Scientist: How does a small helical binder hold a surface where backbone groups and greasy side chains lie among charged ones? That is the problem posed by this site on the transcription elongation factor GreA, and the binder has 77 residues to solve it with.

Target sequence: MAKKIILTKEAREELNNEYRHLIDVERPEIIEKLQLARSQGDLSENADYDAARDRQAQIESRISEIESIFQNSIGAEESEDDSSKISIGCVVSFKEIETGFEGKVKIIGNIGADPMAEIPSVSNESPLGKALLGHSEGEEVNVASEEPYAIKILNFKR

Starting binder: PSIPALARRLRRAFEAGLSAEVVRRLRRALPPQHYRTFDRVARMFNRGEGSPEDYENFVRWLRWEGINPARYVALSQ

Colleague: It meets the target mainly through helices 3 and 4. All structures and binding changes here come from computation, not from measurement. Each candidate is compared with the template, meaning the best design so far.

Scientist: Q33, in binder helix 3, rests against target N110. I need something at least as good as the template. Does Q33→E clear that bar?

Colleague: Yes, it is predicted to match it, so the template stays. Glutamate also rests against N110, and its charge finds no partner.

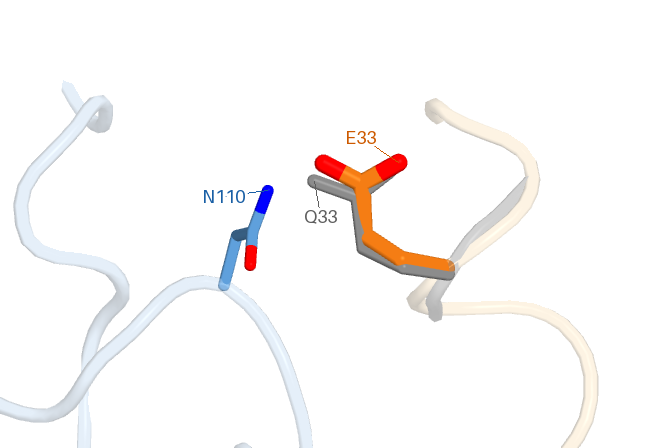
Q33→E beside target N110, with the old side chain gray, the new one orange and target residues blue. Here and below, any dashes link polar atoms that lie close in one sampled model; a bond that most other predictions lack is treated as absent in the text.

Scientist: Binder E65, in helix 4, touches target V122 and hydrogen-bonds to the backbone of S123. Suppose E65→K is introduced. What happens?

Colleague: Predicted binding weakens sharply, and no reliable pose emerges. Lysine cannot accept a hydrogen bond as a carboxylate does, which may be why.

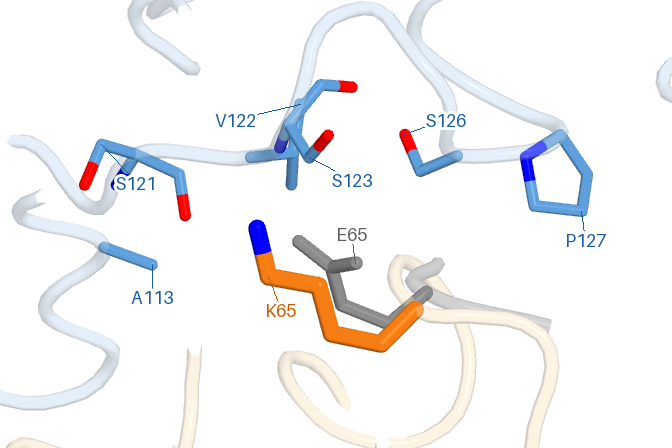
E65→K with target V122, S123 and their neighbours.

Scientist: R63, also in helix 4, forms a salt bridge with target E96 and lies against Y149. Does R63→Q give the target a stronger partner?

Colleague: No, a weaker one in the model. Glutamine keeps the Y149 contact but has no charge for E96, the likely cost. Binder Q33 and F58 also lose contacts.

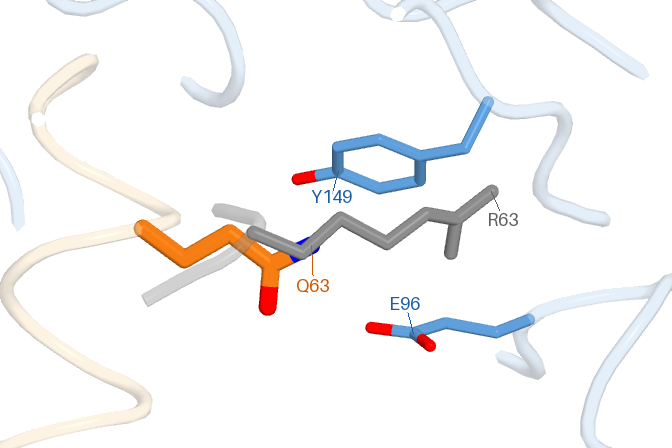
R63→Q with target E96 and Y149.

Scientist: N57, in helix 4, only grazes target P115 and M116. Would N57→Q hurt the binder's grip?

Colleague: No, it is expected to improve it, and this candidate becomes the template. Glutamine hydrogen-bonds to the P115 backbone and settles against target M116 and P120. Its extra methylene probably supplies the reach that asparagine lacks.

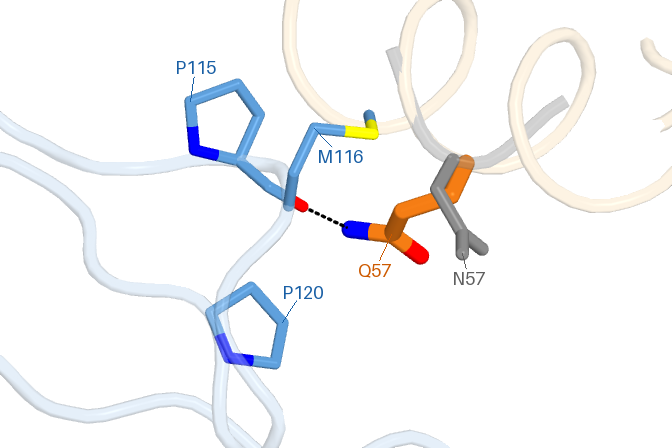
N57→Q with target P115, M116 and P120.

Scientist: In that helix, D54 touches target M116, and R60 touches target F101. What do D54→Q and R60→V together do to affinity?

Colleague: They reduce it, by prediction. Both replacements keep those partners, though binder N68 slips off target E146. The contacts offer little explanation, and neither mutation can be blamed alone.

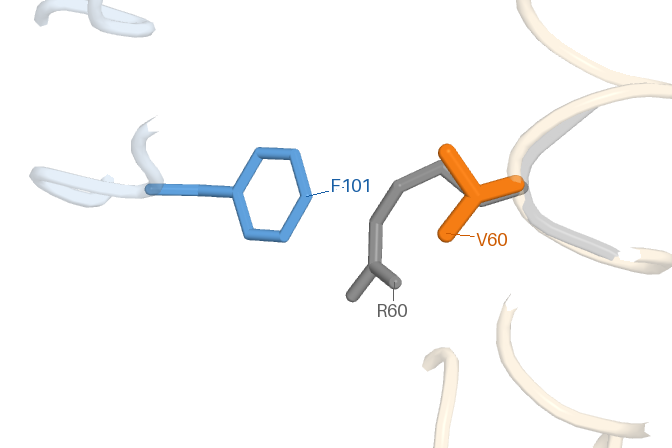
R60→V, one of the paired mutations, beside target F101.

Scientist: In the present template, binder Q33 sits against target I111 and G112. What's the verdict on Q33→Y?

Colleague: Neutral, with computed binding about unchanged. Tyrosine touches target N110 and I111 and hydrogen-bonds to S123, and its backbone bonds to that of G112. Binder F58 meanwhile leaves target P115, perhaps offsetting the gains. The template keeps glutamine.

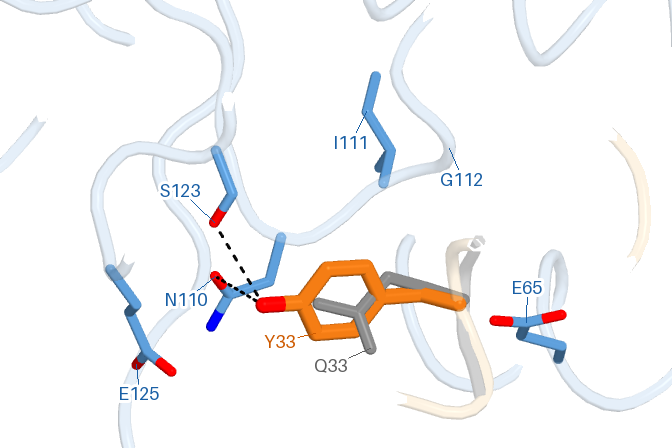
Q33→Y with target N110, I111, G112 and S123.

Scientist: Now pair Q33→E, at that same spot, with R36→G, whose helix 3 arginine has no lasting target contact. Is this candidate at least as good as the template?

Colleague: Yes, it is predicted to surpass it, and both mutations carry forward. E33 forms a salt bridge with target R20 and touches N110 and I111, while G36 skims target Y19, I23 and E67. Binder R40 pairs with E67 and V41 meets target P115, although H34 loses its hold on target G112 and A113.

Removing a bulky, positive side chain may let helix 3 settle closer to R20. Q33→E alone makes no difference in the starting design, but R36→G is not tested alone, so the credit goes to the pair.

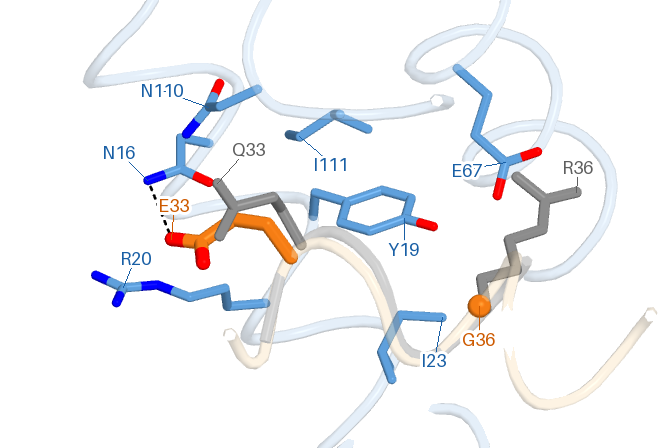
Q33→E and R36→G with target Y19, R20, I23, E67, N110 and I111.

Scientist: Suppose R63→M and E65→Q go in together, where the binder holds target E96 and Y149, and V122 and S123, respectively. What follows?

Colleague: Binding would probably weaken a great deal. Methionine only brushes Y149, and glutamine just skims target V122, S126 and P127. The E96 salt bridge and the S123 hydrogen bond both disappear. Either loss could matter, and this candidate cannot separate them.

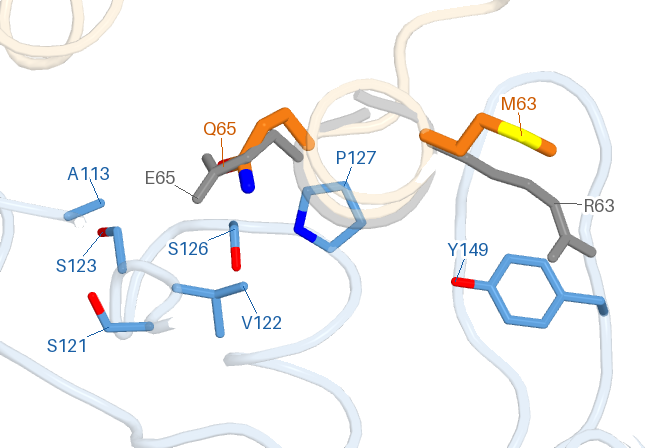
R63→M and E65→Q with target V122, S123, S126, P127 and Y149.

Scientist: Binder E33 now pairs with target R20 and touches N110 and I111. Does reverting it, E33→Q, make a stronger partner?

Colleague: No, the prediction is a weaker one. Glutamine makes only glancing contact with target N110 and E125, and the R20 bridge is gone, as is the bridge from binder R40 to target E67. With G36 present, the negative charge seems to help position helix 3.

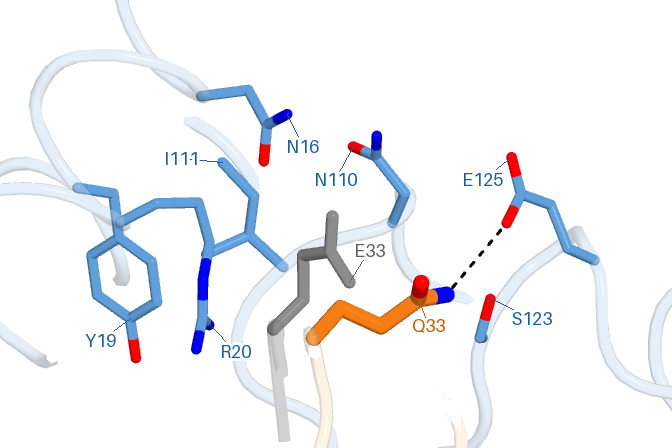
E33→Q with target R20, N110, I111 and E125.

Scientist: In helix 3, H34 now just brushes target N110 and S123, and N46 has no regular partner. Would H34→L with N46→Q loosen the grip?

Colleague: No, modelled binding holds steady, and the template stands. Leucine grazes target A113, and Q46 stays free. Neither position seems to bear much load here.

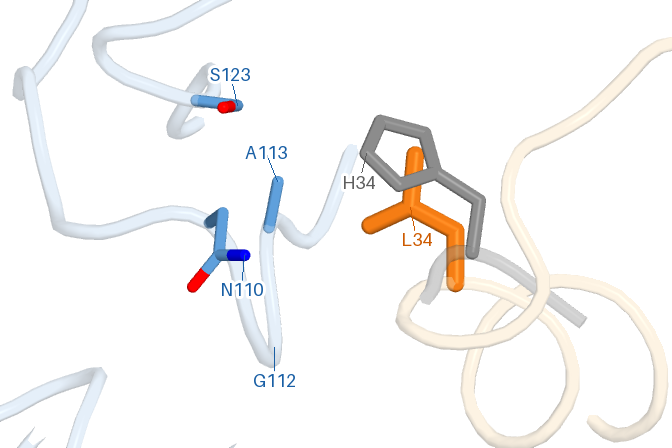
H34→L, one of the paired mutations, with target N110, G112, A113 and S123.

Scientist: A5, in binder helix 1, makes no lasting contact with the target. What does A5→E do to affinity?

Colleague: It leaves predicted affinity about where it is. Glutamate finds no partner either, presumably being too far from the interface, and is not kept.

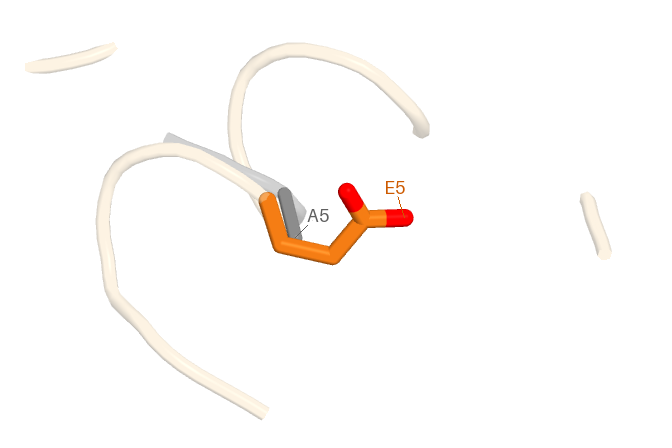
A5→E, with no target residue near enough to draw.

Scientist: A13, in the same helix, likewise has no stable partner. What's the verdict on A13→K?

Colleague: Neutral in the model, so alanine stays. Lysine does not engage the target. Binder E33 loses some packing against target R20, apparently at little cost.

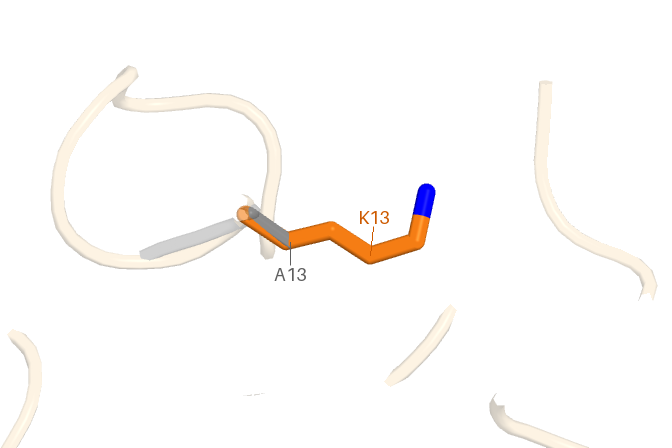
A13→K, with no target residue in drawing range.

Scientist: Back in helix 4, R60 lies against target F101. Does R60→K at least equal the template?

Colleague: No, it is predicted to fall far short. Lysine keeps the charge but loses steady contact with the target, and binder E33 loses its bridge to target R20. Arginine's flat guanidinium group may suit the aromatic ring better than lysine's amine. Valine also touches F101 in the earlier pair, so contact itself may matter more than charge.

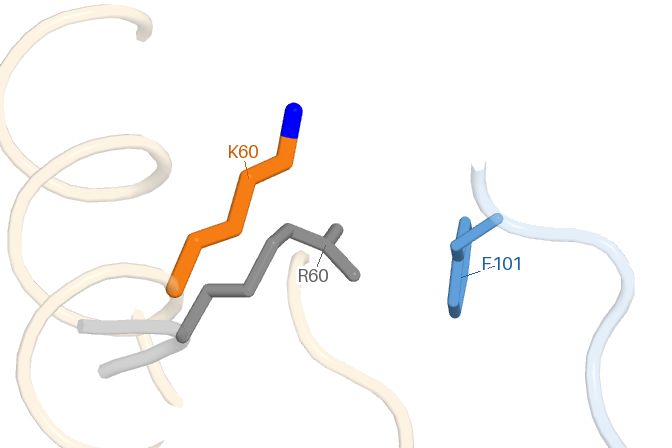
R60→K beside target F101.

Scientist: Binder W61, in helix 4, covers target A113 and P115 and hydrogen-bonds to the S121 backbone. Suppose W61→M is combined with E65→A, at the position holding target V122 and S123. What happens?

Colleague: Expected binding drops steeply. Methionine retains only P115, and alanine scarcely reaches target P127. Neither side chain can replace the lost hydrogen bonds to the target backbone, a plausible cause, though their shares are unknown. Binder E33 also parts from target R20.

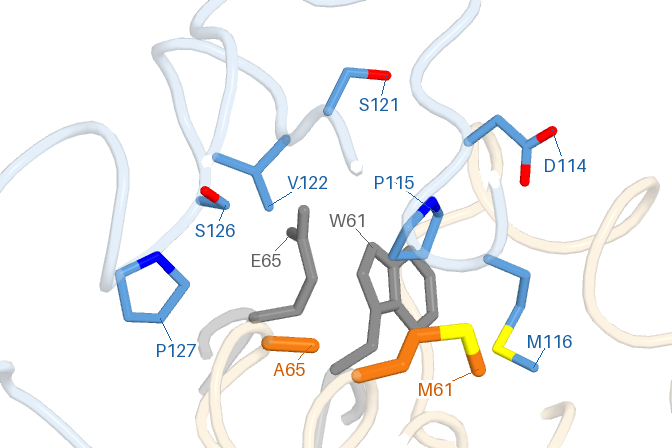
W61→M and E65→A with target P115, S121, V122 and P127.

Scientist: Return to binder E33 and its contacts with target R20, N110 and I111. Does E33→V give a stronger partner?

Colleague: No, a weaker one is predicted. Valine touches only I111. Binder H34 regains target G112 and A113, but that apparently cannot replace the salt bridge. As with glutamine, an uncharged residue seems to serve this template less well.

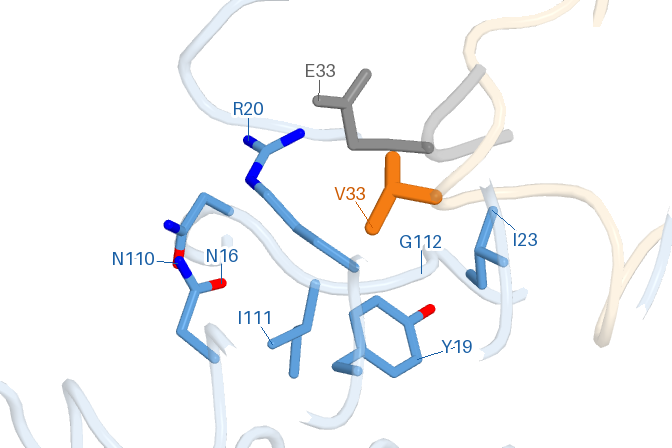
E33→V with target R20, N110, I111 and G112.

Scientist: Would W61→F alone hurt the grip, at the position contacting target A113, P115 and S121?

Colleague: Yes, it weakens modelled binding greatly. Phenylalanine still covers A113 and P115, but it lacks the indole NH, and the S121 hydrogen bond vanishes. The bridges to target R20 and E67 also break, and binder E33 ends up near the like-charged target E125. Tryptophan probably sets the pose through both its size and its hydrogen bond.

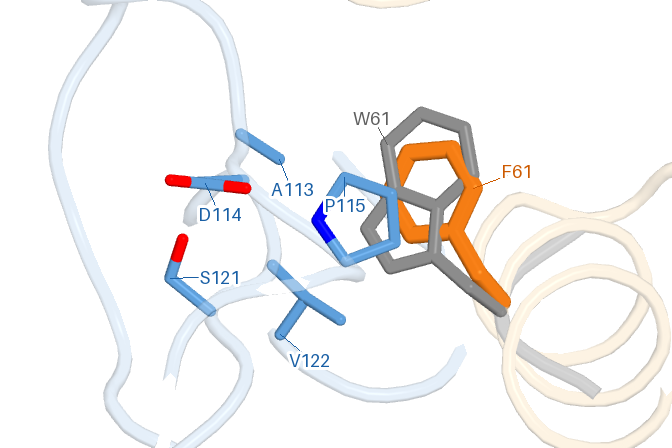
W61→F with target A113, P115 and S121.

Scientist: Binder W64, in helix 4, nestles among target F94, V105, P120, V122 and L128, with a backbone hydrogen bond to L128. What does W64→R do to affinity?

Colleague: It reduces predicted affinity drastically, leaving no trustworthy pose to inspect. The likely reason is that a flexible, charged side chain fits this hydrophobic pocket poorly and is costly to strip of water.

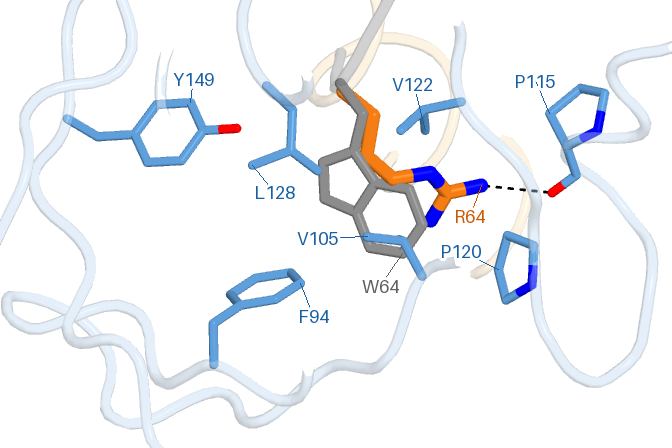
W64→R with target F94, V105, P120, V122 and L128.

Scientist: F58, in helix 4, leans on target P115. What's the verdict on F58→D?

Colleague: Strongly unfavourable, with much weaker computed binding. Aspartate makes no lasting contact and the pose shifts: binder W64 picks up target E96 and F101, while E33 leaves target R20 and I111. Other candidates lose the P115 contact at no evident cost, so the trouble may be a small charged residue disturbing the binder's own packing.

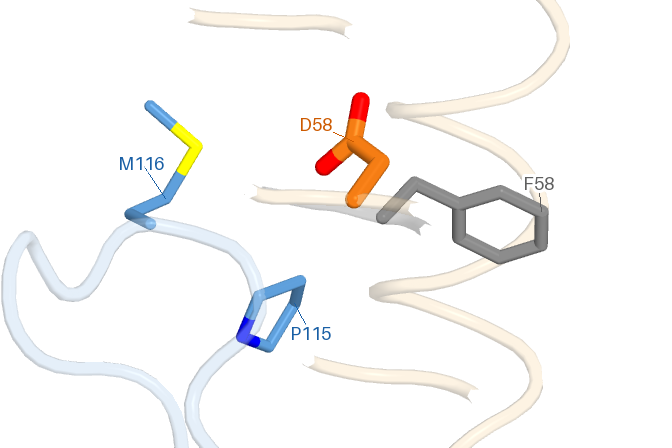
F58→D with target P115 and M116.

Scientist: Which design comes out best overall?

Colleague: The template carrying Q33→E, R36→G and N57→Q. It is predicted to bind far better than the start, with a confidently modelled interface. Q57 still touches target M116 and P120 there, though its hydrogen bond to P115 does not persist.

Final binder: PSIPALARRLRRAFEAGLSAEVVRRLRRALPPEHYGTFDRVARMFNRGEGSPEDYEQFVRWLRWEGINPARYVALSQ

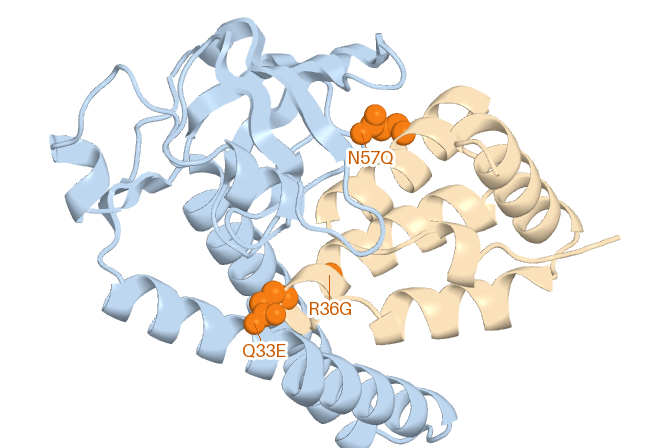
The final complex, with the target pale blue, the binder pale orange and side chains that differ from the start as orange spheres.

Scientist: So what does this target want from a binder?

Colleague: The predictions favor a firm anchor in helix 4. That means tryptophan at 64 for the hydrophobic pocket, tryptophan at 61 for target P115 and the S121 backbone, and glutamate at 65 for the S123 backbone. Around these, they favor glutamine's reach at 57, phenylalanine at 58, arginine at 60 against target F101, and arginine at 63 for target E96.

In helix 3, they favor glutamate at 33 together with glycine at 36, an arrangement in which E33 pairs with target R20 and binder R40 with target E67. The changes tried at 5, 13, 34 and 46 matter little.

They argue against charged replacements at 58 and 64, a positive charge at 65, and removing the charge at 63 or, alongside G36, at 33. Even the conservative-looking R60→K and W61→F are predicted to be costly, so keeping only the charge or the aromatic character appears insufficient there.